Side-chain choices for a minibinder against a Pseudomonadota esterase

The site on this Pseudomonadota esterase posed a mixed chemical problem. A binder had to satisfy the backbone hydrogen-bonding groups of an exposed strand while accommodating the hydrophobic, aromatic and charged side chains around it.

Target sequence: MILYLHGFRSGPQSQKVQALATRMAQRGLAAGFWCEQLSPVPLEAIALVEACIARCPTPPTLVGSSLGGFYATHLAEKHGLRAVVINPFVPYADFDQALFIGEHEMIYSPQRFHFTDAHAAQIAVLDTPRLSRPENFWLLAEAGDEVLDYHHALTRYAACRQTVLPGGDHSFTRWEDYLDAVIAFAGLAE

Starting minibinder, 91 residues: MKRKKLKLKNVEEPIDYEGGSLEDVYAFVKDEELAKKILKKIEKVLEKLKDKEIEEIVISKDNKVDELLELEGVDEISNVEVGDEVIYFVR

Structure prediction before any mutation:
Amino acid sequence: MILYLHGFRSGPQSQKVQALATRMAQRGLAAGFWCEQLSPVPLEAIALVEACIARCPTPPTLVGSSLGGFYATHLAEKHGLRAVVINPFVPYADFDQALFIGEHEMIYSPQRFHFTDAHAAQIAVLDTPRLSRPENFWLLAEAGDEVLDYHHALTRYAACRQTVLPGGDHSFTRWEDYLDAVIAFAGLAE
Amino acid sequence: MKRKKLKLKNVEEPIDYEGGSLEDVYAFVKDEELAKKILKKIEKVLEKLKDKEIEEIVISKDNKVDELLELEGVDEISNVEVGDEVIYFVR
């Protein structure tokens, strides 16, 4: 089973979510895909995914983009799961002011959300600076990411499998080229 | 199988990886057991990438991602760590 964790302000409607869900459905794997709207409150997002993990009859693989990659790393380390992280967020100096603090509009609804210092503290508590099972992780990054400096990800996932593409952007533009490889990484291919 | 280039740290020219041998890897890493692990990992990765053309294989203790991204015609850099060495597959 694949649990997809979308990024900040994003949702199940995103192109990357839809592309993977569609490809899995084409391969007869539709029942093995999960993606729900995550709360913009970090601990609420984690709680939703933890409840889903607990219901899985076999250990799922996590696939996370941006902030969802940060969540996937925390949960994969905590529960001994495999994770694919796509242009993942990795905390750096003053990340809260640079990326999160303030008023935000959600991408796929008119909902607004005020991200506070208390929410940023939740992100800090969830940080996972050491990966005890680096073989469980696969980093996918585009060097042209204009939102996040990919070098933070190169450092965090230094011991892990990495795939880095020249150019591109924060959305990970070549995602469709990796759908089958991600499904195989999750142990669902044949 | 197409020829693969093997570029080693402190070597100015890539070594052609044509069938790759323990001696080639050992000449760089100077540790027979590590060299065996590296060669086995290269073979395993190349098996998974059988439909892709790998232009160059680089082994280094240093992070080479930015240097390799500057090469003309690079589409993808995949890498994996074995011991204290990183194996880069350049496509």
């Amino acid at each position: 089973m694949i649990l997809y964790l979308h990024g900040f302000r994003s949702g199940p409607q995103s192109q990357k979510v839809q592309a993977l869900a569609t490809r899995m459905a084409q391969r007869g794997l539709a029942a093995g895909f999960w993606c729900e709207q995550l709360s913009p409150v970090p601990l609420e997002a984690i709680a939703l995914v933890e409840a889903c993990i607990a219901r899985c009859p076999t250990p799922p693989t996590l696939v996370g983009s941006s902030l969802g990659g940060f969540y996937a790393t925390h949960l994969a380390e905590k529960h001994g799961l495999r994770a694919v992280v796509i242009n993942p967020f990795v905390p750096y100096a003053d990340f809260d002011q640079a990326l999160f603090i303030g008023e935000h509009e959600m991408i796929y609804s008119p909902q607004r959300f005020h991200f506070t210092d208390a929410h940023a503290a939740q992100i800090a508590v969830l940080d996972t600076p050491r990966l005890s099972r680096p073989e469980n992780f696969w980093l996918l990054a585009e060097a042209g990411d204009e939102v996040l400096d990919y070098h933070h990800a190169l450092t965090r996932y230094a011991a892990c499998r990495q795939t880095v593409l020249p150019g591109g952007d924060h959305s990970f533009t070549r995602w469709e080229d990796y759908l089958d490889a991600v499904i195989a990484f999750a142990g669902l291919a044949e | 199988m197409k020829r693969k280039k093997l570029k080693l740290k402190n070597v100015e020219e890539p070594i052609d990886y044509e069938g790759g041998s323990l001696e080639d890897v050992y000449a760089f890493v100077k540790d027979e057991e590590l060299a065996k692990k590296i060669l086995k990992k290269i073979e395993k990765v190349l098996e998974k990438l059988k439909d892709k053309e790998i232009e160059e294989i680089v082994i280094s203790k240093d992070n080479k991602v930015d240097e390799l991204l500057e090469l003309e015609g690079v589409d993808e850099i995949s890498n994996v760590e074995v011991g204290d060495e990183v194996i880069y597959f350049v496509r």

All structures and outcomes here were computed, so real binding may differ.

In the starting model, the binder's second strand paired with the target's strand, I77 with target V164 and N79 with target Q162. The binder's third helix lay alongside, presenting V65, D66 and L69. Each mutant was built on the current lead, meaning the best design up to that point, and compared with it.

1. The first mutation was E to K at position 81, in the binder's second strand, where the glutamate rested against target A159. This mutant was far superior by the score and became the current lead. K81 kept that contact, binder V80 now met target R161, and binder K48 no longer sat near that arginine. Better packing and less repulsion may have helped, although both changes were indirect.

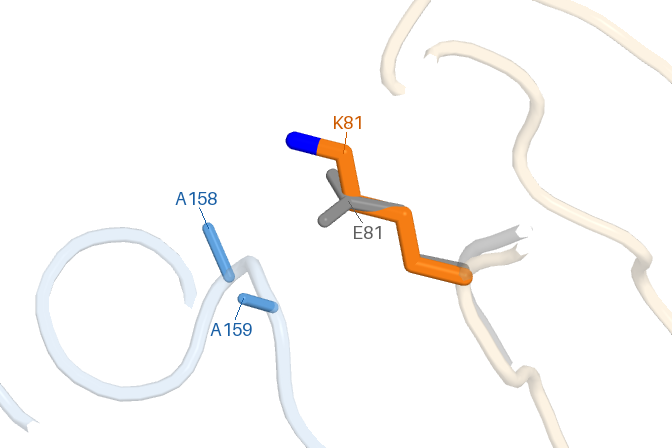
E to K at position 81 near target A158 and A159, with the old side chain gray, the new one orange and target residues blue. Here and below, any dashes link polar atoms that lie close in one sampled model; the description keeps to bonds found in a majority of the models.

2. Next, L to Y at position 69 was combined with S to T at position 78. The helix leucine nestled against target Y150, V164 and P166, and the strand serine hydrogen-bonded to target T163. The pair underperformed badly in silico and was dropped. No reliable bound arrangement emerged, so crowding by the larger tyrosine was only a possible explanation.

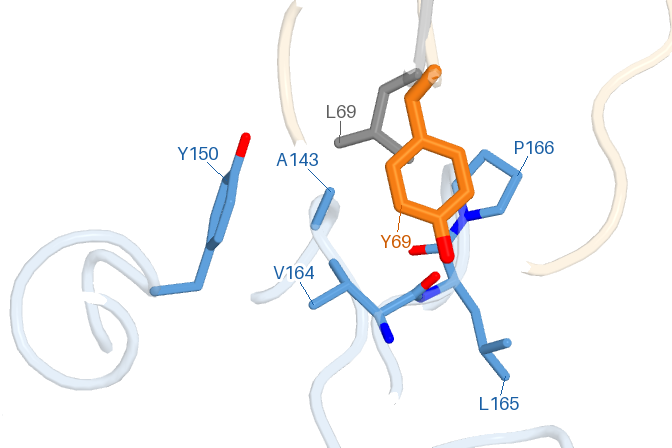
L to Y at position 69, overlaid on the earlier pose, near target Y150, V164 and P166.

3. S to T at position 78 was then made alone, replacing the serine bonded to target T163. It outperformed the current lead in silico and was kept. Threonine preserved the hydrogen bond, and its beta-branched shape probably favored the strand conformation. This also pointed to the tyrosine as the liability in the previous mutant.

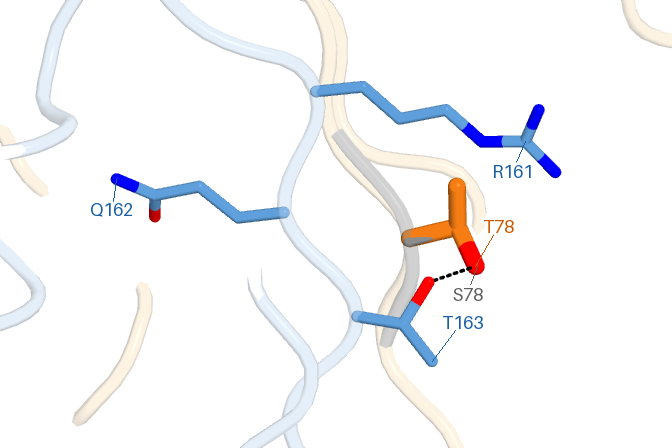
S to T at position 78 beside target R161, Q162 and T163.

4. This mutant carried D to M at position 66 and E to L at position 76. The helix aspartate hydrogen-bonded to target Y150 and H151, while the strand glutamate lay against target T163, L165 and Y178 and hydrogen-bonded to Y178. By the score it was far inferior, and the current lead stood. The binder could not be placed with confidence. Losing polar anchors was a plausible cause, but the two mutations were not separated.

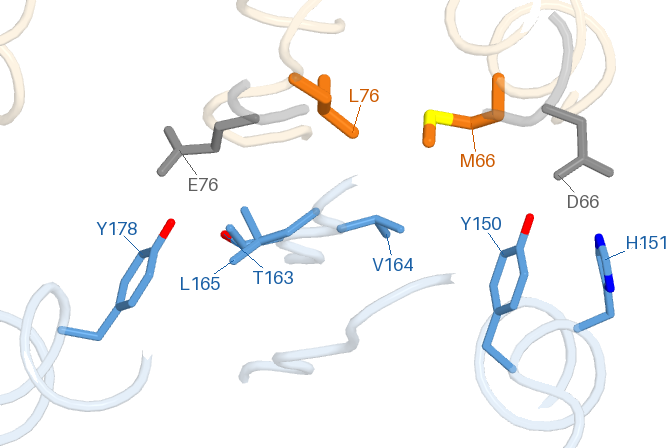
D to M at position 66 and E to L at position 76, overlaid on the earlier pose, with target Y150, H151, L165 and Y178.

5. D to G at position 75 removed a strand side chain that only grazed target L165, P166 and R174. The mutant underperformed in silico and was set aside. The position stayed peripheral and binder L69 gained contact with target V164, so the contacts did not explain the loss. Glycine's flexibility may have loosened the strand.

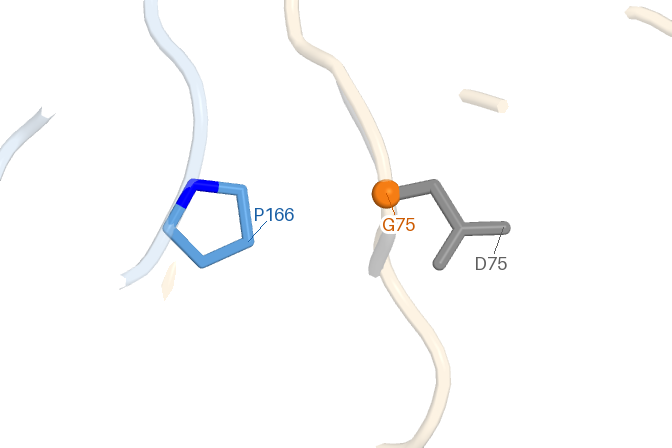
D to G at position 75 near target P166.

6. E to M at position 76 replaced the glutamate that lay across target T163 and L165 and bonded to Y178. The score was about level, and glutamate stayed. Methionine still covered T163 and L165 but lost Y178, suggesting that a long, flexible, nonpolar chain could make up for the missing hydrogen bond.

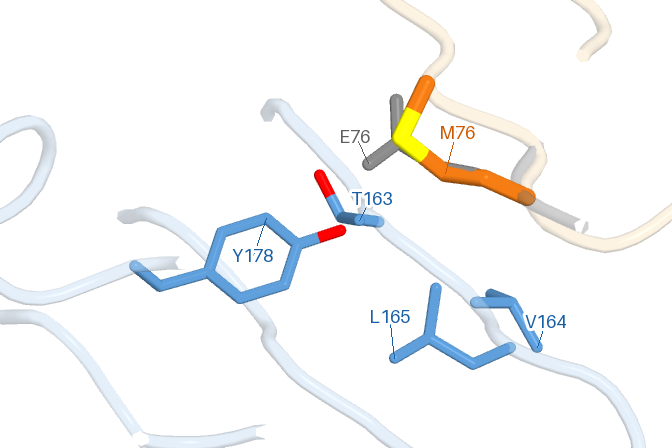
E to M at position 76 with target T163, L165 and Y178.

7. E to R at position 76 reversed the charge of the same glutamate, beside target T163, L165 and Y178. This proved far inferior by the score and was rejected. Arginine retained only the L165 contact. Since methionine had given up Y178 at no evident cost, the likelier problems were the bulky cationic tip and the lost packing against T163.

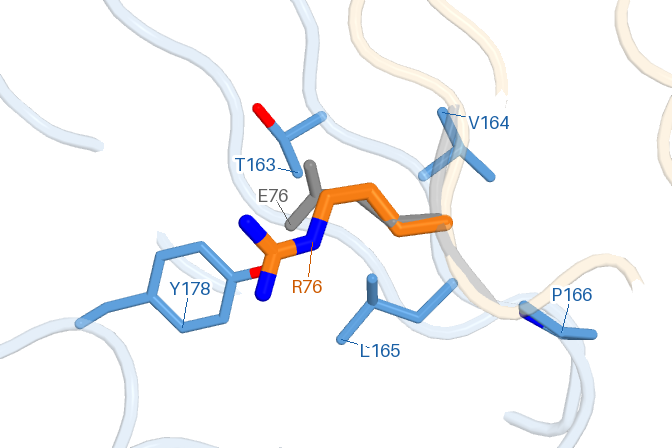
E to R at position 76 with target T163, L165 and Y178.

8. V to I at position 58 enlarged a residue in the binder's first strand that had no persistent contact with the target. In silico the mutant performed much like the current lead, which was retained. Isoleucine also stayed off the interface, and a contact gained between binder L69 and target V164 brought no clear benefit.

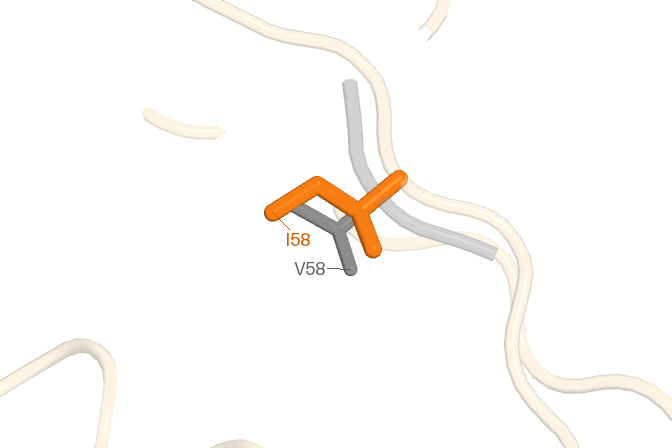
V to I at position 58, with no target residue near enough to draw.

9. E to R at position 76 was paired with N to Q at position 79. The glutamate contacted target T163, L165 and Y178, and the asparagine engaged target Q162 through both backbone and side chain. The mutant underperformed by a wide margin in silico and was discarded. Its pose was too uncertain to interpret. Arginine had already been costly alone, so the glutamine's effect remained unknown.

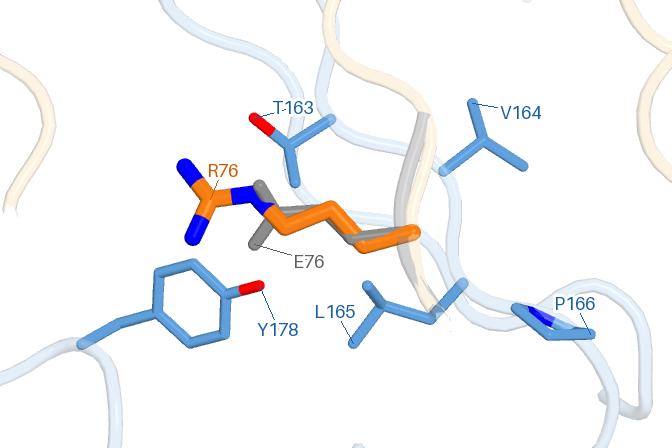
E to R at position 76 near target T163, L165, P166 and Y178.

10. N to G at position 10 came with I to V at position 77. The loop asparagine made no lasting target contact, whereas the isoleucine paired through its backbone with target V164. The result was inferior by the score, and neither mutation was kept. The pairing survived and binder L69 gained contact with V164, leaving no obvious explanation at the interface.

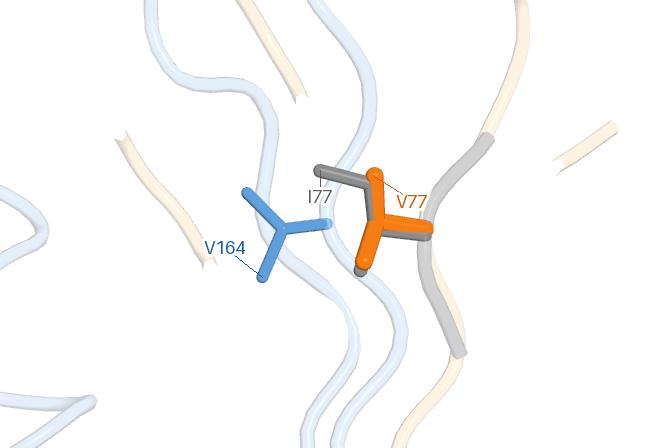
I to V at position 77 opposite target V164.

11. Two charges were reversed together, K to E at position 48 and D to K at position 75. The lysine, in the binder's second helix, had no steady partner on the target, and the aspartate brushed target L165, P166 and R174. This mutant outperformed the current lead in silico and replaced it. E48 formed a salt bridge with target R161, K75 stayed peripheral, and binder L69 met target V164. The salt bridge was an appealing explanation, but neither mutation was tested alone.

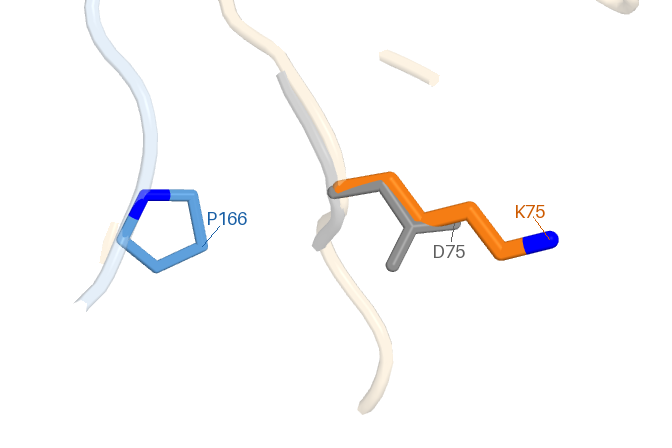
D to K at position 75 near target P166.

12. T to G at position 78 removed the side chain that leaned on target R161 and hydrogen-bonded to T163. The score rated it inferior, so threonine stayed. Glycine made only glancing contact with target Q162 and T163. Together with the serine comparison, this suggested that both the hydroxyl and a preference for strand geometry mattered.

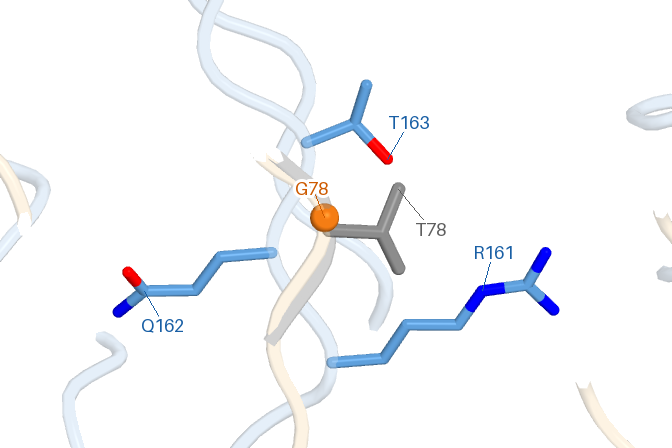
T to G at position 78 beside target R161, Q162 and T163.

13. I to F at position 77 put an aromatic ring on the residue paired with target V164. It underperformed heavily in silico and was not carried forward. Phenylalanine kept the pairing and packed against V164, while binder K52 bonded to the backbone of target D177 and binder L69 reached target A143. However, binder V65, D66 and E76 lost their packing with target V164, H151 and T163, respectively. The ring probably shifted the interface, costing more than the new contacts returned.

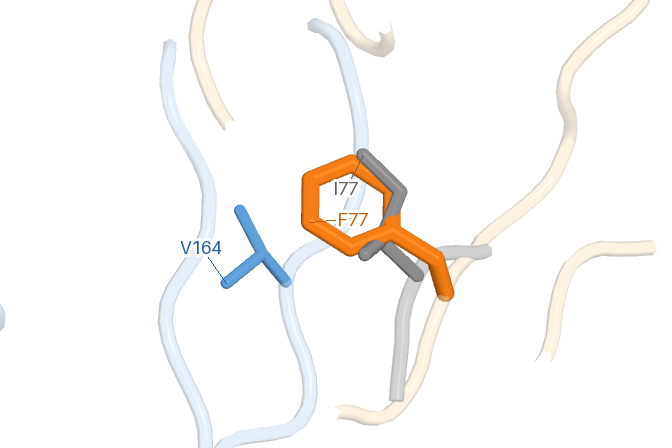
I to F at position 77 opposite target V164.

14. K to H at position 75 exchanged the lysine that skimmed target L165, P166 and R174. The two designs were comparable by the score, and lysine remained. Histidine made the same faint contacts, consistent with a position that accepted different side chains more readily than having none.

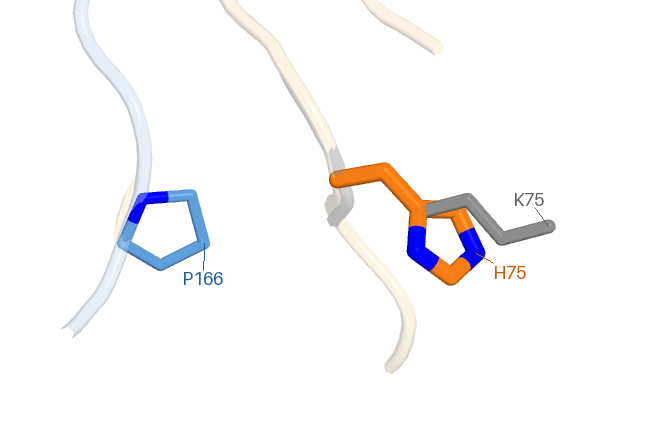
K to H at position 75 near target P166.

15. D to F at position 66 replaced the helix carboxylate that hydrogen-bonded to target Y150 and H151. The mutant was far inferior by the score and was dropped. The ring lay against target Y150, H151 and L154, but the hydrogen bonds vanished and binder V65 lost its contact with L154. Hydrophobic bulk apparently could not substitute for a small polar anchor.

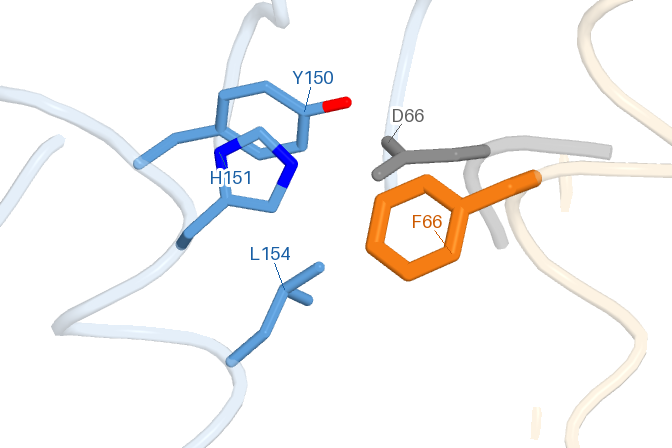
D to F at position 66 with target Y150, H151 and L154.

The best design overall was mutant 11, which was far superior to the start by the score and had a confidently predicted interface. It carried K to E at position 48, D to K at position 75, S to T at position 78 and E to K at position 81.

Final sequence: MKRKKLKLKNVEEPIDYEGGSLEDVYAFVKDEELAKKILKKIEKVLEELKDKEIEEIVISKDNKVDELLELEGVKEITNVKVGDEVIYFVR

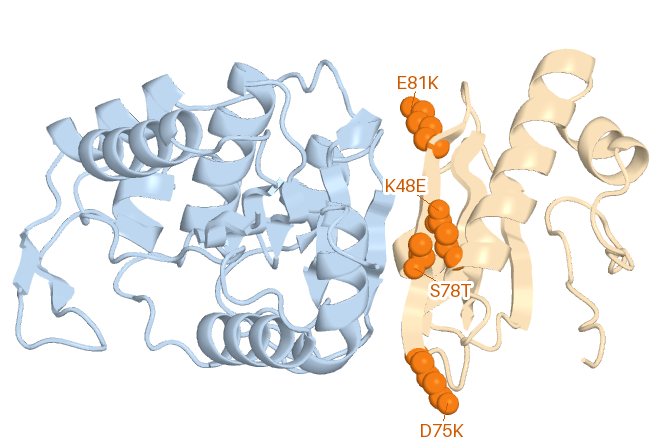
The whole final complex, with the target pale blue, the binder pale orange and side chains that differ from the start as orange spheres.

Against this target, the predictions favored a binder strand paired through I77 and N79 with target V164 and Q162. Along it they preferred threonine at position 78 for target T163, lysine over glutamate at 81, and a long acidic or neutral chain, glutamate or methionine, at 76. On the third helix they favored aspartate at 66 facing target Y150 and H151, flanked by aliphatic V65 and L69. Target R161 was met by binder T78, V80 and an acidic residue at 48, whose separate contribution was not established. The choices to avoid for predicted binding were aromatic rings at binder positions 66, 77 and probably 69, arginine at 76, and glycine at strand positions 75 and 78.